The target is archease from Desulfatirhabdium butyrativorans.

Target sequence: MPKPFYGFLDHTADLGIWVEGRDLCGLFANAALALSDLLVECPSDDPSRCSGRCFSIEQADLETLLVGWLREILYVWSVEKRYAARILCIELSEYRLTAKIELGYYDANRCELLHDIKAVTYHQVEVNRSHNGYRAQVIFDV

Starting nanobody, numbered sequentially: QVQLVESGGGLVQVGGSLRLSCVVSGSTFIYKRIGWYRQAPGKRREMVADIFNVDNINYAGSVKGRFTISRDNAKKTSYLQMNNVKPEDTGVYYCRLESFRDYWGQGTQVTVSS

All structures and binding effects here are computed rather than measured, and may be mistaken.

## Design 1: position 32

The first mutation is K to T at position 32, in the binder's CDR1, where the lysine rests against target C89. Predicted affinity increases, and this design becomes the current lead. T32 keeps that contact. Binder D55 and the F100 backbone gain hydrogen bonds to target N30 and K100 respectively, while binder D102 loses its salt bridge to K100. Beta-branched threonine may steady the extended backbone through which its neighbors pair with a target strand.

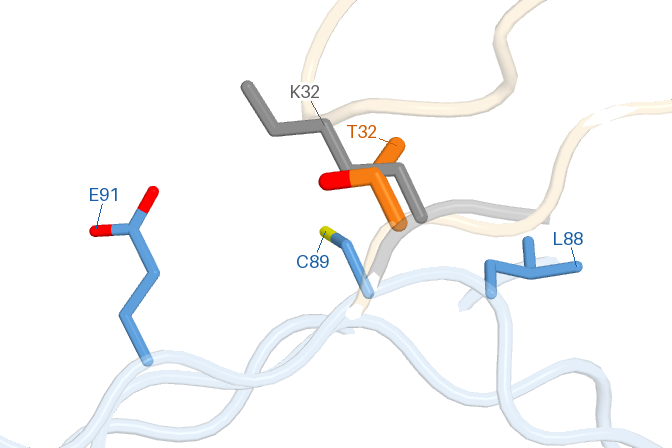
K to T at position 32 near target L88, C89 and E91, with the old side chain gray, the new orange and target residues blue. Only one of the repeated predictions is pictured each time, with dashes for its possible hydrogen bonds; some don't hold up in repeat predictions, and the text doesn't count them.

## Design 2: positions 55 and 56

In CDR2, D to N at position 55 accompanies N to G at position 56. Both original residues hydrogen-bond to target N30, and D55 also touches target F5. The pair ranks far worse and is dropped. No reliable pose emerges, so disrupted bonding to N30 is only a possible cause.

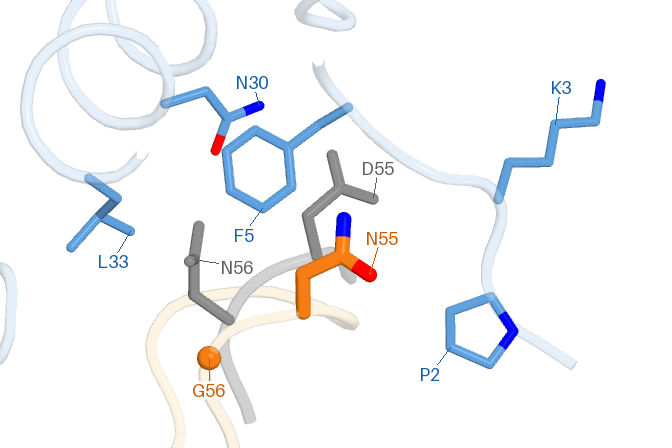
D to N at position 55 and N to G at position 56, near target F5, N30 and L33.

## Design 3: positions 33 and 98

Next come R to W at position 33 and E to D at position 98. Binder R33 lies against target R86 and L88 and hydrogen-bonds to the backbone of I87 and L88. Binder E98 touches L88 and forms a salt bridge with R86. The calculation strongly disfavors this design and cannot place it confidently, so the lead stands. Tryptophan's bulk or aspartate's shorter reach could be responsible.

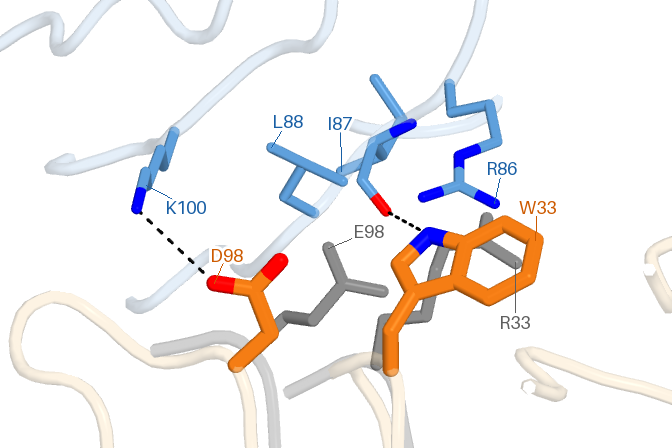
R to W at position 33 and E to D at position 98, near target R86, I87 and L88.

## Design 4: position 98

E to G at position 98 removes the CDR3 side chain that meets target R86 and L88. The mutation is predicted to be tolerated, with no clear gain, and is not kept. Glycine only grazes target L88 and C89, suggesting that the lost salt bridge contributes little overall.

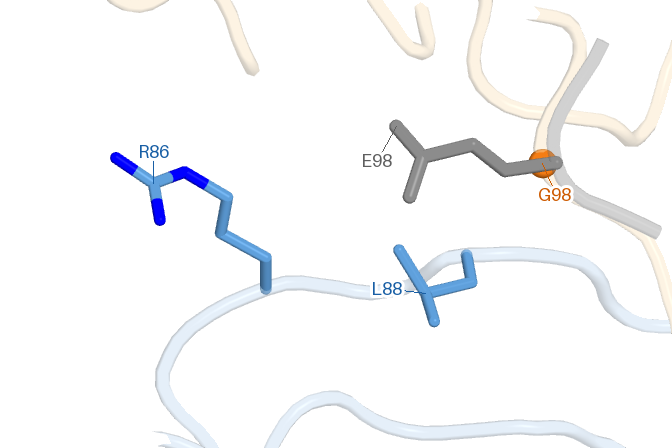
E to G at position 98, beside target R86 and L88.

## Design 5: positions 98 and 101

E to G at position 98 again removes the partner of target R86, now alongside R to S at position 101, whose arginine has no lasting target contact. Predicted affinity is essentially unchanged, and the current lead stays. G98 again brushes target L88 and C89, and S101 finds no steady partner, which probably explains its lack of effect.

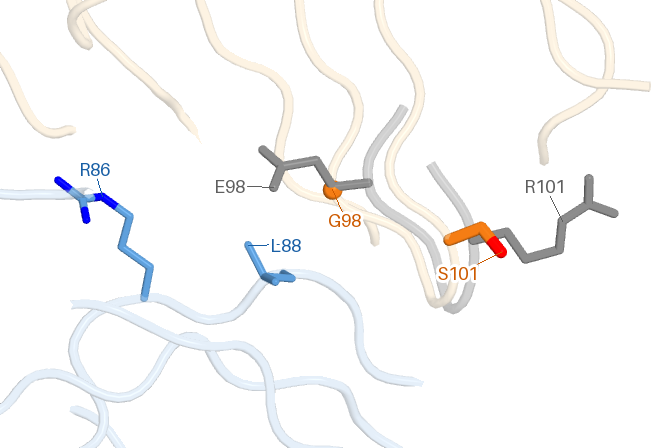
E to G at position 98 and R to S at position 101, with target R86 and L88.

## Design 6: position 100

F to M at position 100 replaces a ring nestled against target C54, C89, T98, A99 and K100. Predicted affinity is lower, so phenylalanine stays. Methionine keeps the backbone hydrogen bond to K100 but packs only against C89. A flexible chain apparently covers this patch less well than a broad ring.

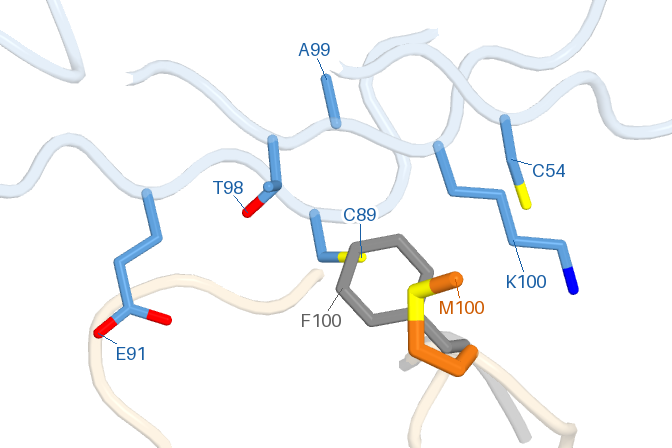
F to M at position 100, among target C54, C89, T98, A99 and K100.

## Design 7: positions 33 and 101

R to L at position 33 is combined with R to S at position 101. Binder R33 contacts target I87 and L88 and sits near the similarly charged R86, while binder R101 has no steady partner. This design ranks better and becomes the current lead.

Leucine preserves the packing and backbone bond with target L88. Binder E98 moves its salt bridge from target R86 to R49, which also hydrogen-bonds to binder Y37 and lies near binder R96. Relieving repulsion with R86 is a plausible explanation, although neither mutation is tested alone.

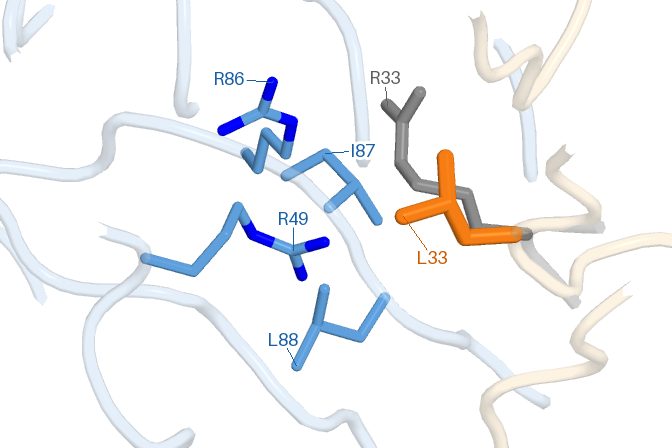
R to L at position 33, with target R49, R86, I87 and L88.

## Design 8: position 32

T to L at position 32 enlarges the side chain touching target C89. Predicted affinity decreases sharply, and threonine is retained. Leucine still meets C89, and binder E98 gains a salt bridge to target K100. However, binder S99 leaves C89, and the hydrogen bonds gained in design 1 disappear. A longer side chain without beta branching may unsettle the neighboring loops.

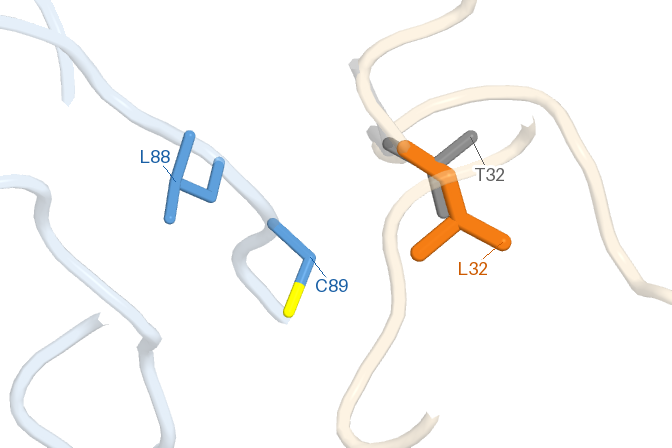
T to L at position 32, beside target L88 and C89.

## Design 9: positions 33 and 55

This design pairs L to F at position 33 with D to P at position 55. The leucine contacts target L88, and the aspartate contacts target F5 and N30. The combination is predicted to be severely damaging and is discarded. Without a dependable pose, crowding by the ring and backbone restriction by proline remain guesses.

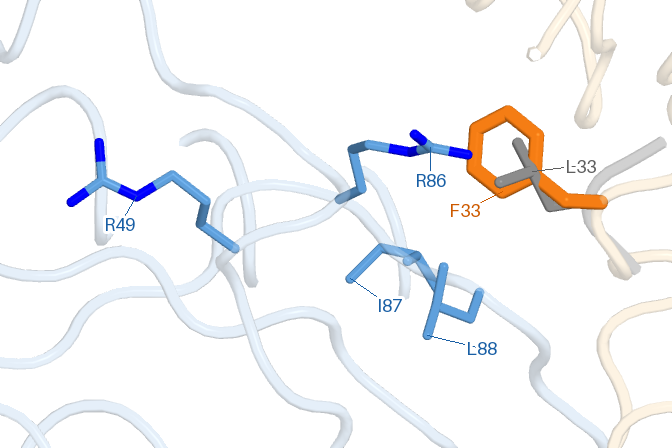
L to F at position 33, near target R49, R86, I87 and L88.

## Design 10: position 33

L to M at position 33 exchanges the branched side chain on target L88 for a longer, unbranched one. It ranks far worse, so leucine stays. Methionine keeps the L88 contacts and reaches target R86, but binder Y37 and E98 lose their bonds to target R49. Shape seems to matter here as well as hydrophobicity.

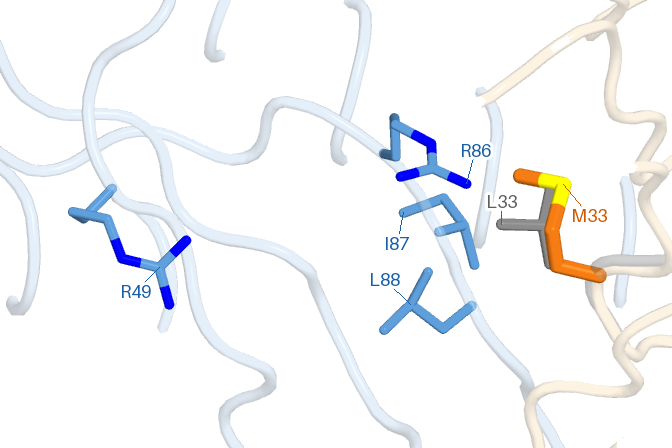
L to M at position 33, near target R49, R86, I87 and L88.

## Design 11: position 32

T to A at position 32 trims the residue resting on target C89. The calculation disfavors it, and the lead is unchanged. Alanine scarcely reaches target L88 and C89, and the bonds to target R49 are lost. It is probably too small to supply threonine's packing and backbone support.

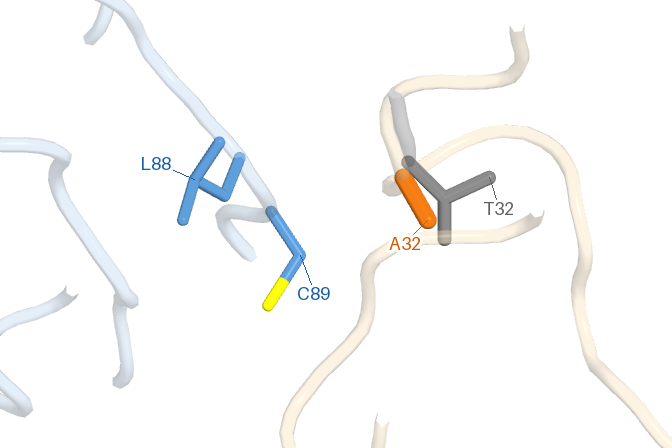
T to A at position 32, beside target L88 and C89.

## Design 12: positions 52 and 55

F to W at position 52 comes with D to E at position 55. Binder F52 sits against target A29, I87 and I90, while D55 meets target F5 and N30. Predicted affinity is much lower, and neither mutation is kept. The modelled pose is uncertain, but either larger side chain might overfill its site.

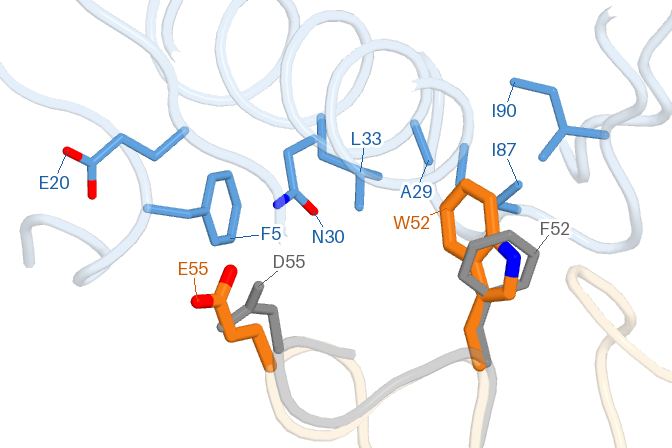
F to W at position 52 and D to E at position 55, overlaid on the earlier lead's pose near target F5, A29, N30, I87 and I90.

## Design 13: position 98

E to G at position 98 is applied to the current lead, where the glutamate touches target L88 and pairs with target R49. The mutation is predicted to be advantageous and is carried forward.

Glycine makes only glancing contact with target L88 and C89. Binder Y37 loses its bond to R49, but binder R96 trades its position near that positive charge for a salt bridge with target E102. Binder D50 and N58 also settle against target R86. Removing the glutamate may permit this rearrangement. The same mutation is neutral in design 4, so its value depends on the surrounding sequence.

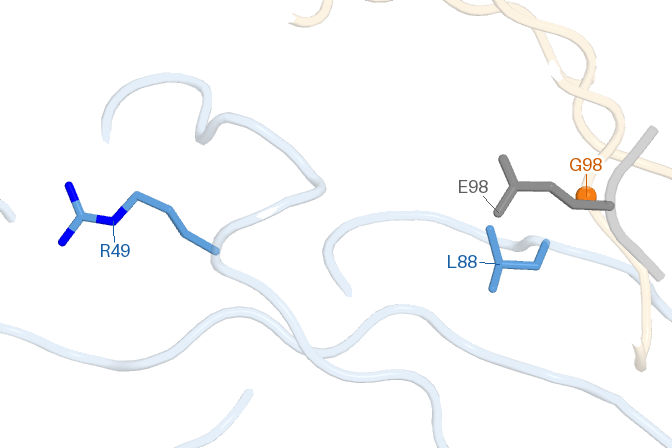
E to G at position 98, with target R49 and L88.

## Design 14: position 31

Y to I at position 31 replaces a tyrosine that hydrogen-bonds to target D23 and lies against D23, C25 and I90. Predicted affinity decreases steeply, so tyrosine stays. Isoleucine keeps the backbone bond to target I90 and touches I90 and E91, but loses D23 and C25. Spanning this site likely takes the ring's reach and polar tip.

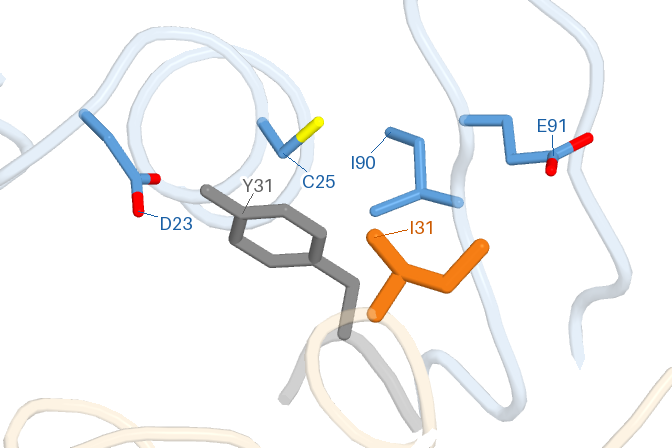
Y to I at position 31, among target D23, C25, I90 and E91.

## Design 15: position 96

R to D at position 96 reverses the charge paired with target E102. This design is strongly disfavored by the calculation and is set aside. Aspartate pairs with target R49 instead, and the pose shifts. Binder N56, N58 and F100 lose contact with target L33, R86 and C54 respectively, suggesting that the new salt bridge comes at the expense of packing elsewhere.

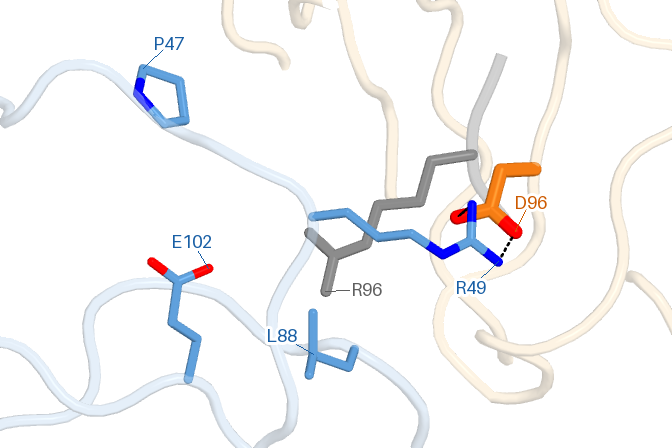
R to D at position 96, near target P47, R49, L88 and E102.

## What the predictions favor

Design 13 is the best overall, with much higher predicted affinity than the start and a confidently modelled interface. It carries K to T at position 32, R to L at position 33, E to G at position 98 and R to S at position 101.

Final sequence: QVQLVESGGGLVQVGGSLRLSCVVSGSTFIYTLIGWYRQAPGKRREMVADIFNVDNINYAGSVKGRFTISRDNAKKTSYLQMNNVKPEDTGVYYCRLGSFSDYWGQGTQVTVSS

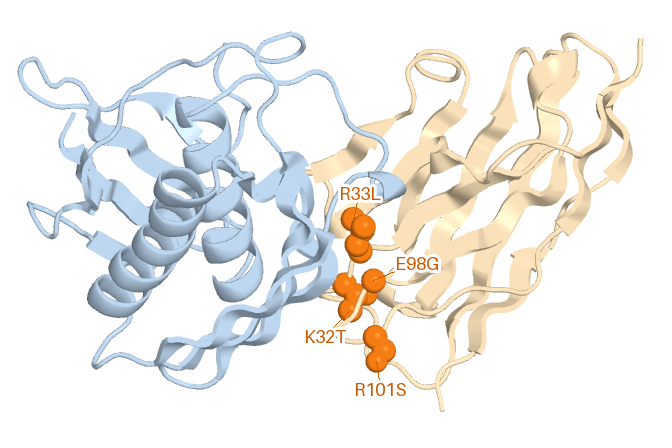
The final complex, with the target pale blue, the binder pale orange and the mutated side chains as orange spheres.

The predictions favor a binder whose CDR1 backbone pairs with the target strand at L88 and I90, presenting tyrosine at position 31, compact threonine at 32 and uncharged leucine at 33. Phenylalanines at binder positions 52 and 100 cover the flanking patches, while D55 and N56 hydrogen-bond to target N30. Binder D50 and R96 complement the charges of target R86 and E102. Glycine is preferred at 98 once binder L33 and S101 are present.

The calculations argue against leucine or alanine at 32, methionine at 33, losing the ring at 31 or 100, and a negative charge at 96. Aromatics at 33 and mutations at 52, 55 or 56 also look risky, though that evidence comes only from paired mutations.